Designing a nanobody against the 20 kDa chaperonin

The target is the 20 kDa chaperonin, chloroplastic, from Paramecium, possibly a single domain of it: MQQFKRLVPLMNRVLIKKLEVPTKTQSGILLNSGETKNPAGVVIEAGEGYYDHKGEFVKICVKVGDTVLLPDFGGQKVKVSGQELLIFRDTDLLGILSR

The starting nanobody, numbered sequentially like the target: EVQLQASGGGLVQAGGSLRLSCAASGRTYDIYHSAWFRQAPGKEREFVTAIQSIYGSTSYTDSVKGRFTISRDNAKNTVYLEMNSLKPEDTAVYYCATTDIYSRDPGGANFDYGYWGQGTQVTVSS

Backbone model:
Amino acid sequence: MQQFKRLVPLMNRVLIKKLEVPTKTQSGILLNSGETKNPAGVVIEAGEGYYDHKGEFVKICVKVGDTVLLPDFGGQKVKVSGQELLIFRDTDLLGILSR
Amino acid sequence: EVQLQASGGGLVQAGGSLRLSCAASGRTYDIYHSAWFRQAPGKEREFVTAIQSIYGSTSYTDSVKGRFTISRDNAKNTVYLEMNSLKPEDTAVYYCATTDIYSRDPGGANFDYGYWGQGTQVTVSS
């Protein structure tokens, strides 16, 4: 009897763990002081890409381990190994964050 | 910052069991890998086991497979090491360590662990 242990996203889908941003900061990384919405996440899995309508392969624009800026809304909620994660298309992500 | 507190060590006879705990506090929401290392007197620190927080996958050094089990309680931000069938060779200070750099792999000796606990002594008498 197995529980599913891994989700492998298809095409240009990306599995994201959303980062929880504390309402009060003591130390560590601050993305936007005073705001409760700063949707960043880490890429847990990434699809390989997809073929467009011309038959050309479009590679996914992120890789596992990237920290990405998320839109305010969207993303399909999924639960994998007891973790609440999100699925987005890479085209819906706003950017890759760097330190 | 992340602070790690290892506990649960002690003196036990060979064949006995112990359970170690590593409680994390501070910025704990991006702990992606946790590991146990150990250091015996006069030896270099060595990898024992690791667990990945997203999938819960694990890895073990060969000398402890089948005897040790790593687990994680996400609600308590605590990682456990169940040690059974203990041998005098398991005598060491056990350290827990974490990293906020995500990888699909469970962890290993070559991961860059950024945060370390102070360690807890395990002594196995014959």
């Amino acid at each position: 009897m197995q529980q599913f242990k891994r989700l492998v996203p298809l095409m240009n889908r990306v599995l994201i763990k959303k980062l929880e941003v504390p309402t009060k900061t003591q130390s560590g990384i601050l993305l936007n002081s005073g705001e409760t919405k700063n949707p960043a996440g880490v890429v847990i899995e990434a699809g390989e890409g997809y073929y467009d309508h011309k038959g050309e392969f479009v590679k996914i624009c992120v890789k596992v381990g990237d920290t990405v800026l998320l839109p305010d809304f969207g993303g399909q909620k999924v639960k994998v190994s007891g973790q609440e994660l999100l699925i987005f298309r890479d085209t819906d992500l706003l950017g890759i964050l760097s330190r | 910052e992340v602070q790690l507190q290892a506990s649960g060590g002690g003196l036990v006879q060979a064949g006995g069991s112990l359970r170690l705990s590593c409680a994390a506090s501070g910025r704990t929401y991006d702990i992606y890998h946790s590991a146990w290392f150990r250091q015996a007197p006069g030896k270099e620190r060595e990898f024992v086991t690791a667990i990945q927080s997203i999938y819960g996958s694990t890895s073990y050094t060969d000398s402890v497979k089948g005897r040790f089990t790593i687990s994680r309680d996400n609600a308590k931000n605590t990682v456990y090491l169940e040690m059974n069938s203990l041998k005098p060779e398991d005598t060491a200070v056990y350290y827990c360590a974490t990293t906020d750099i995500y990888s699909r792999d469970p962890g290993g000796a070559n991961f860059d662990y950024g945060y370390w606990g102070q360690g807890t002594q395990v002594t196995v008498s014959s």

Every structure and binding outcome here is a computational prediction, not a measurement.

1. Problem: Would Y29G/Y32F/S53I hurt how the starting nanobody sticks to the target? Solution: No, it is predicted to help. In the binder's CDR1, Tyr29 only grazes the target, whereas Gly29 makes a backbone hydrogen bond to target Glu20, and neighbouring Asp30 now engages target Leu19 and Glu20. Phe32 keeps the tyrosine's contact with target Val42 and adds Lys17 and Leu19. In CDR2, Ile53 loses the serine's backbone bond to target Gln83, but binder Ile54 now rests against that residue. A closer CDR1 fit may explain the gain. This mutant becomes the parent sequence, the best design so far and the base for further substitutions.

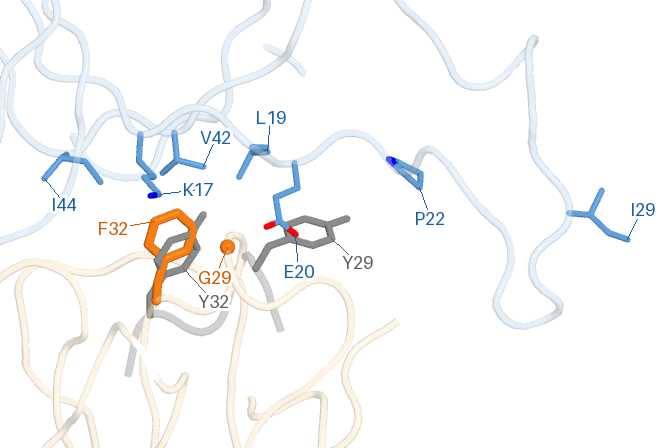
Y32F and Y29G near target Lys17, Leu19, Glu20 and Val42, with old side chains gray, new ones orange and target residues blue. Here and below, any dashes link polar atoms that lie close in one sampled model; a bond that most other predictions lack is treated as absent in the text.

2. Problem: How does D30E/Y55L/R104F affect the thermodynamic favourability of binding? Solution: It is predicted to fall sharply. The mutant has no reliable placement on the target. In the parent, binder Tyr55 (CDR2) lies against target Lys5, Arg6, Ile44 and Glu45 and hydrogen-bonds to Glu45, which also forms a salt bridge with binder Arg104 (CDR3). Leucine and phenylalanine can supply neither polar link, a plausible cost, while Glu30 retains a negative charge near target Glu20. The parent sequence stays.

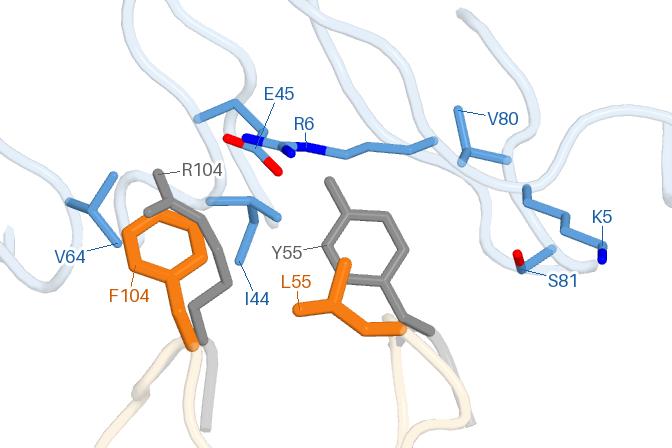
Y55L and R104F laid onto the parent's pose, near target Lys5, Arg6, Ile44 and Glu45.

3. Problem: Does G26A/F32I/I101L make a better or a worse binder? Solution: A worse one, by prediction. The binder's Ile32 only brushes target Lys17 and Leu19 and loses Val42, perhaps because its branched shape fits poorly. Ala26 loses a faint contact with target Glu20, and binder Gly29 loses its bond to that residue. Binder Ile54 and Tyr55 also give up some packing. Leu101 sits closer to target Arg99, evidently without compensating, so the parent is kept.

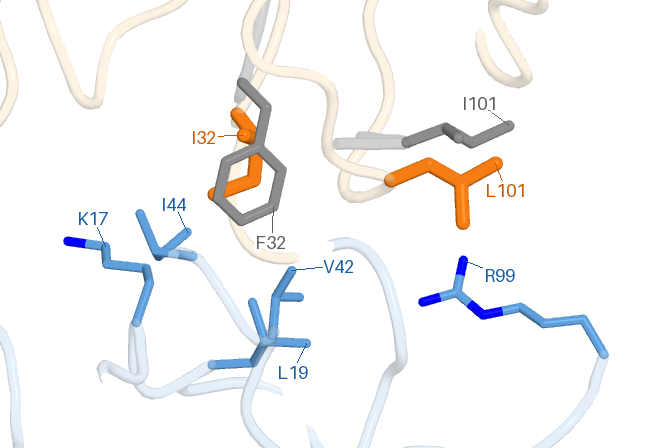
F32I and I101L with target Lys17, Leu19, Val42 and Arg99.

4. Problem: True or false: compared with the parent sequence, G26N/R27K/Y55R/D100T changes binding very little. Solution: False; predicted binding deteriorates greatly. No dependable complex emerges. Arg55 would replace the binder's aromatic ring with a positive charge near target Lys5 and Arg6, and Thr100 cannot keep the aspartate's salt bridge to target Arg99. Either could contribute, as could the CDR1 substitutions beside target Glu20 and Pro22. The parent stands.

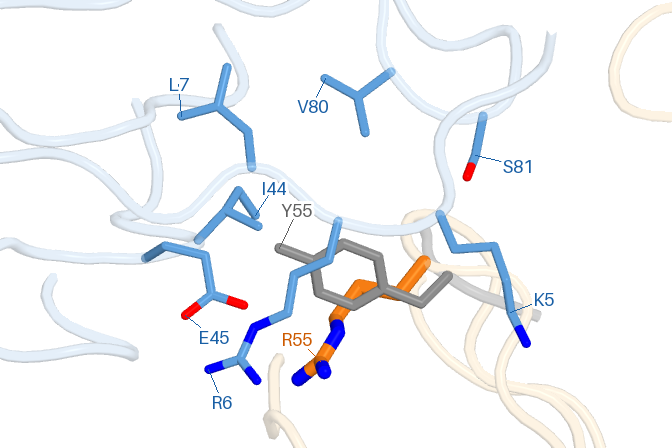
Y55R among target Lys5, Arg6, Ile44 and Glu45.

5. Problem: Would R27L/F32D/Y55L weaken the binder's hold? Solution: Yes, it is predicted to hurt badly. The binding position becomes uncertain. Asp32 would put a charge against target Leu19 and Val42, an unlikely fit for such greasy neighbours. Leu27 removes an arginine that bonds to the backbone of target Glu20, and Leu55 again lacks the hydroxyl that reaches target Glu45. None is adopted.

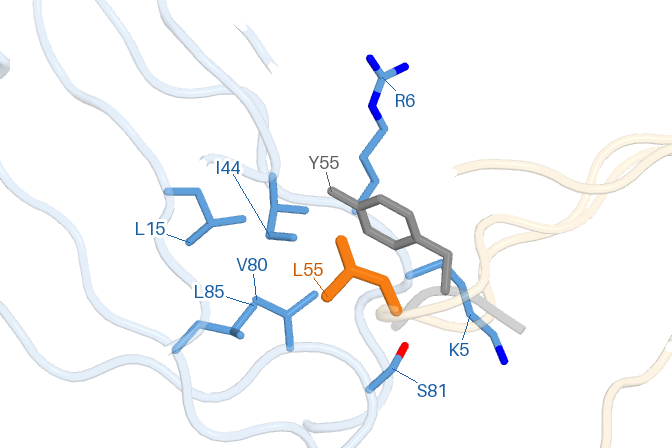
Y55L near target Lys5, Arg6, Ile44 and Val80.

6. Problem: What happens to the favourability of binding with D30Q/Y55L/R104H? Solution: It is expected to go down. Binder Leu55 still meets target Ile44 and Glu45, but loses Lys5, Arg6 and the hydrogen bond. His104 trades the salt bridge to target Glu45 for a hydrogen bond and touches Val64. Gln30 keeps target Leu19 but drops the bond to Glu20. Binder Tyr102 gains a bond to the backbone of target Ile44, while Asp100 loses its salt bridge. Leucine at 55 can thus be accommodated, though it covers less surface. The parent remains.

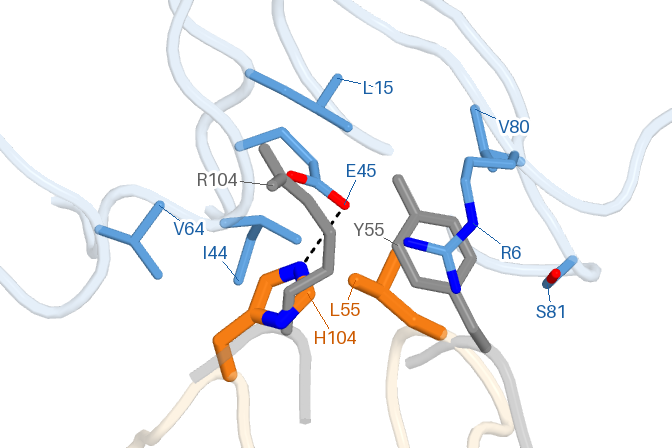
Y55L and R104H with target Arg6, Ile44, Glu45 and Val64.

7. Problem: Is the binder better or worse with T28N/I53F/Y102K? Solution: Far worse, as modelled. It finds no convincing position. The parent's Tyr102, in CDR3, covers a hydrophobic patch of target Val42, Ile44 and Val64, where a charged lysine probably fits badly. Binder Thr28 and Ile53 only skim target Glu20 and Gln83, although their replacements could also interfere. The parent is retained.

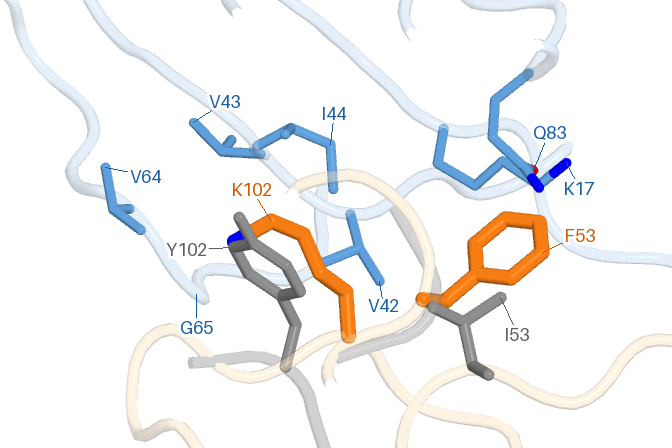
Y102K and I53F laid onto the parent's pose, near target Val42, Ile44, Val64 and Gln83.

8. Problem: True or false: D30N/D100L/N110P makes little difference to binding. Solution: False; computed binding deteriorates. Binder Asn30 keeps the bond to the backbone of target Glu20 and sheds a like charge, which looks helpful. However, Leu100 forfeits the salt bridge to target Arg99. Position 110 makes no lasting contact either way, but proline could distort CDR3. These two substitutions are the likelier causes, and the parent stays.

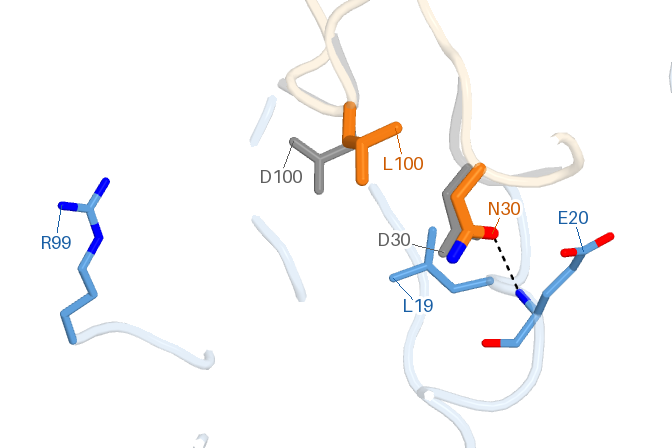
D30N and D100L with target Leu19, Glu20 and Arg99.

9. Problem: Would F32Y/Y102A/R104K harm attachment to the target? Solution: Yes, severely, according to the prediction. The complex cannot be modelled with confidence. Binder Ala102 is probably too small to cover target Val42, Ile44 and Val64. Lys104 keeps its charge but has fewer ways to bond with target Glu45, and Tyr32 restores a hydroxyl near target Val42. The parent is unchanged.

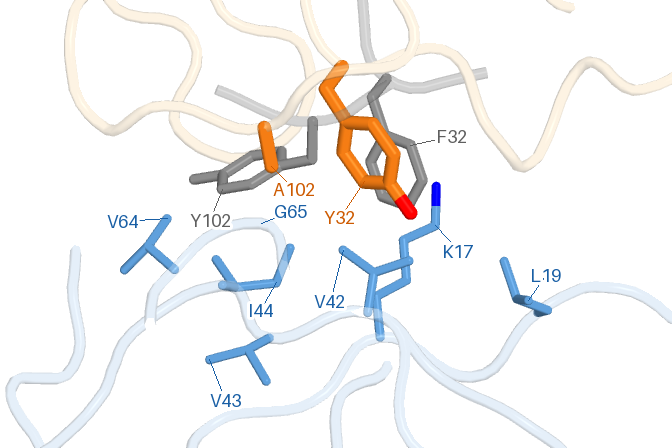
F32Y and Y102A near target Leu19, Val42, Ile44 and Val64.

10. Problem: How does G26K/D30R/F32W shift the favourability of binding? Solution: It drops steeply in the prediction. No trustworthy arrangement is found. Binder Lys26 and Arg30 might seem to complement target Glu20, but the parent's bond from Asp30 goes to that residue's backbone. These long side chains, or bulky Trp32 beside target Lys17, Leu19 and Val42, may crowd CDR1. The mutant is set aside.

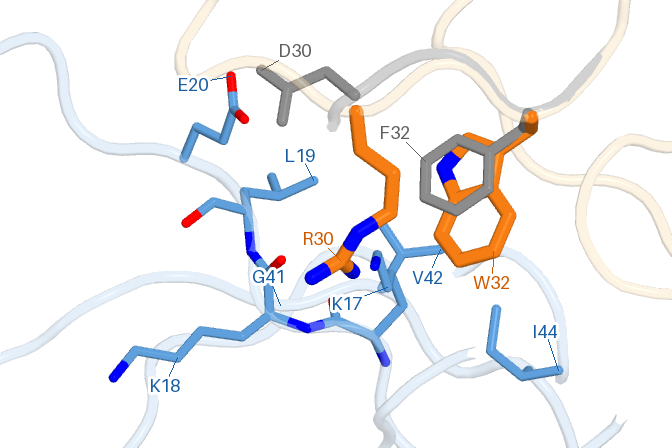
F32W and D30R laid onto the parent's pose, beside target Lys17, Leu19, Glu20 and Val42.

11. Problem: Does D30N/S57T/I101K yield a better or a worse binder? Solution: A better one, by prediction. Binder Asn30 nestles against target Leu19 and Glu20, preserving the backbone hydrogen bond without the aspartate's repulsion. Thr57 in CDR2 makes no lasting contact, like the serine before it, and Lys101 gives up a faint one with target Arg99. Charge relief is the most visible explanation, though mutant 8 shows that Asn30 does not guarantee a gain. This becomes the parent sequence.

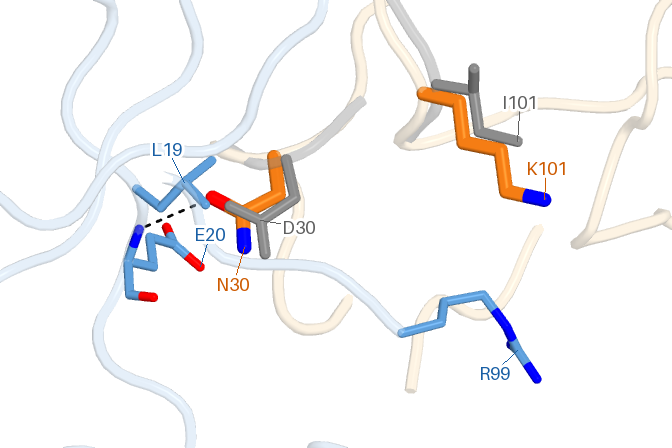
D30N and I101K with target Leu19, Glu20 and Arg99.

12. Problem: True or false: R27Q/T28I/Y55V leaves binding much as it is. Solution: False; predicted binding deteriorates sharply. The placement is no longer reliable. The parent's Tyr55 spans target Lys5, Arg6, Ile44, Glu45 and Val80, and valine has neither that reach nor a hydrogen-bonding group. This seems a greater loss than altering binder Arg27, against target Pro22, or Thr28, which skims target Glu20. The parent holds.

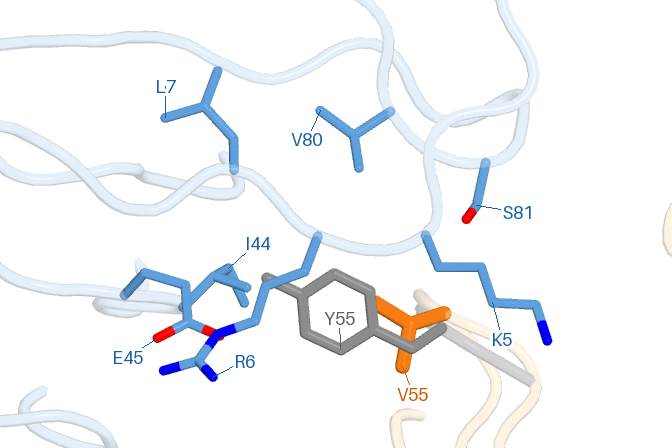
Y55V among target Lys5, Arg6, Ile44, Glu45 and Val80.

13. Problem: Would F32L/Q52N/T99S/S103T hurt how the binder sticks? Solution: No, it should help, the prediction says. Binder Leu32 keeps target Val42 but relinquishes the phenylalanine's contacts with Lys17, Leu19 and Ile44. Binder positions 52 (CDR2), 99 and 103 (CDR3) have no stable target contact before or after. The contacts do not explain the gain. All four substitutions enter the parent sequence.

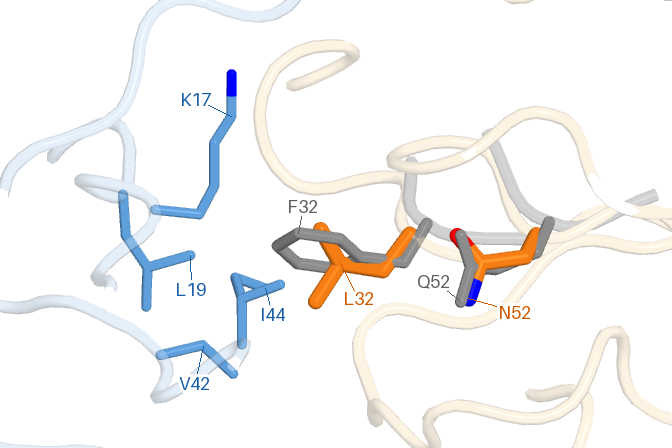
F32L and Q52N near target Lys17, Leu19, Val42 and Ile44.

14. Problem: How is the favourability of binding affected by R27H/Y102I/R104H? Solution: It is computed to go down a long way. Binder Ile102 holds target Val42 and Ile44 but no longer reaches Val64. His104 touches that valine and hydrogen-bonds to target Arg6 and Glu45, yet the salt bridge is gone. His27 adds target Glu20 to its Pro22 contact, binder Thr28 gains a backbone bond to Glu20, and Ile54 loses target Lys17. The new contacts apparently cannot replace the aromatic ring and the charge pair. The parent stays.

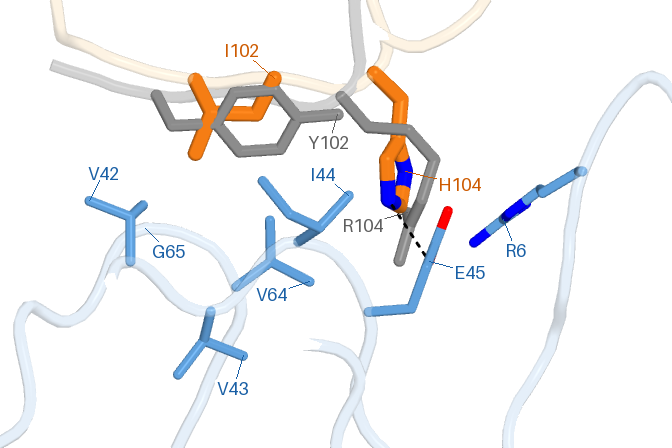
Y102I and R104H with target Arg6, Val42, Ile44, Glu45 and Val64.

15. Problem: Is N30D/I54W/Y55D a better or a worse binder than the parent? Solution: It is predicted to be much worse. Its position on the target is unresolved. The parent's Ile54 fits among target Lys17, Ile44, Gln83 and Leu85, where tryptophan may be too large. Asp55 and Asp30 would bring negative charges near target Glu45 and Glu20, respectively. Nothing is carried forward.

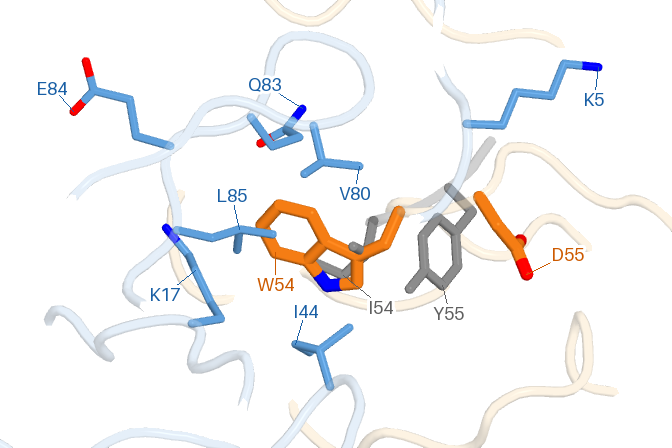
I54W and Y55D near target Lys5, Lys17, Ile44, Gln83 and Leu85.

16. Problem: True or false: R27Y/N30D/I53S/Y102T has little effect on binding. Solution: False; modelled binding deteriorates greatly. No credible complex forms. Small, polar Thr102 would leave much of target Val42, Ile44 and Val64 uncovered. Asp30 and Ser53 both occur in the starting design, which does have a modelled interface, so suspicion falls more on Thr102, or on Tyr27 beside target Pro22. The parent is kept.

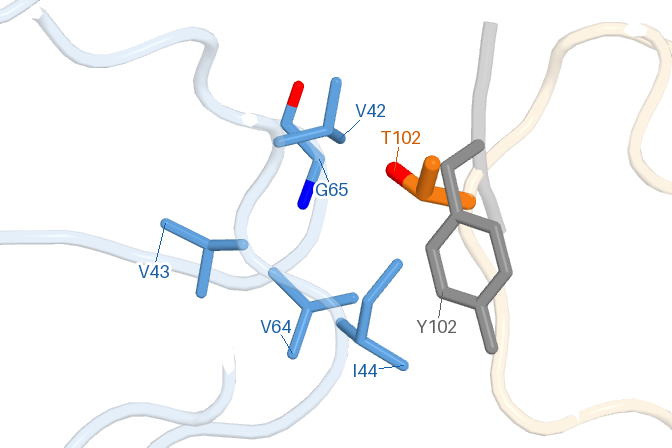
Y102T beside target Val42, Ile44 and Val64.

17. Problem: Would N30R/L32I/R104P loosen the binder's grip? Solution: Yes, it is predicted to hurt greatly. The binder cannot be placed securely. Pro104 removes the salt bridge to target Glu45 and may bend CDR3. Arg30, beside target Leu19 and Glu20, and Ile32, beside Val42, have each appeared in an earlier mutant that fell behind, so the blame cannot be assigned. The parent stands.

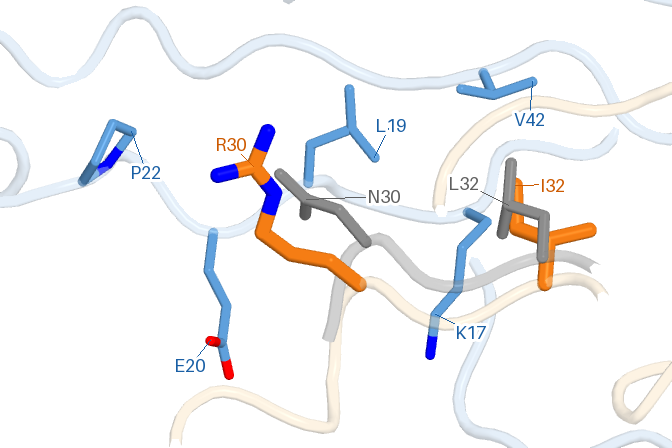
N30R and L32I near target Leu19, Glu20 and Val42.

18. Problem: What does N30Y/I54S/Y102M do to the favourability of binding? Solution: It is expected to fall steeply. The modelled position is unreliable. Binder Ser54 would withdraw hydrophobic bulk from target Ile44 and Leu85, and flexible Met102 lacks a flat ring to cover target Val42, Ile44 and Val64. Tyr30 may also disrupt the bond to the backbone of target Glu20. The parent is unchanged.

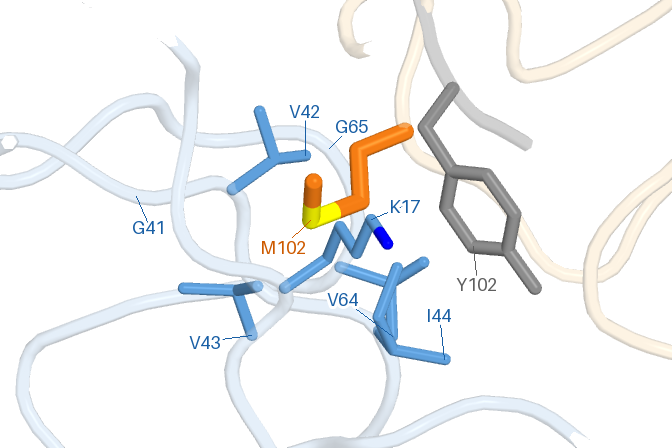
Y102M laid onto the parent's pose, beside target Val42, Ile44 and Val64.

The best design overall is mutant 13, carrying Y29G/D30N/Y32L/Q52N/S53I/S57T/T99S/I101K/S103T. It is predicted to bind far better than the start, with moderate confidence in the interface.

Its sequence: EVQLQASGGGLVQAGGSLRLSCAASGRTGNILHSAWFRQAPGKEREFVTAINIIYGTTSYTDSVKGRFTISRDNAKNTVYLEMNSLKPEDTAVYYCATSDKYTRDPGGANFDYGYWGQGTQVTVSS

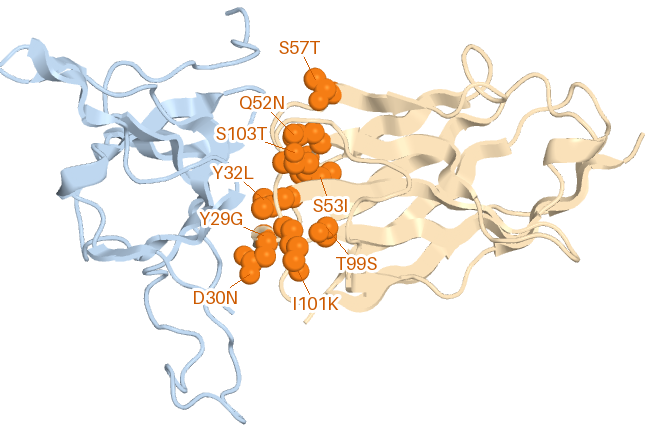
The final complex, with the target pale blue, the binder pale orange and side chains that differ from the start as orange spheres.

The predictions favor hydrophobic cover around target Ile44 with polar links to target Glu45. Binder Ile54 supplies a medium-sized nonpolar side chain, Tyr55 a ring and a hydroxyl, Tyr102 a ring over target Val42, Ile44 and Val64, and Arg104 a salt bridge, despite nearby target Arg6. Every mutant altering one of these fares worse, although none isolates a single substitution.

In CDR1, the predictions favor Gly29 and neutral Asn30 for hydrogen bonds to target Glu20, Arg27 against target Pro22, and leucine or phenylalanine at 32 against target Val42. Binder Ile53 and framework Arg72 add hydrogen bonds involving backbone atoms at target Gln83 and Ser81. They argue against replacing either interface tyrosine, putting charge on the hydrophobic patch, or crowding positions 30, 32 and 54 with bulkier side chains.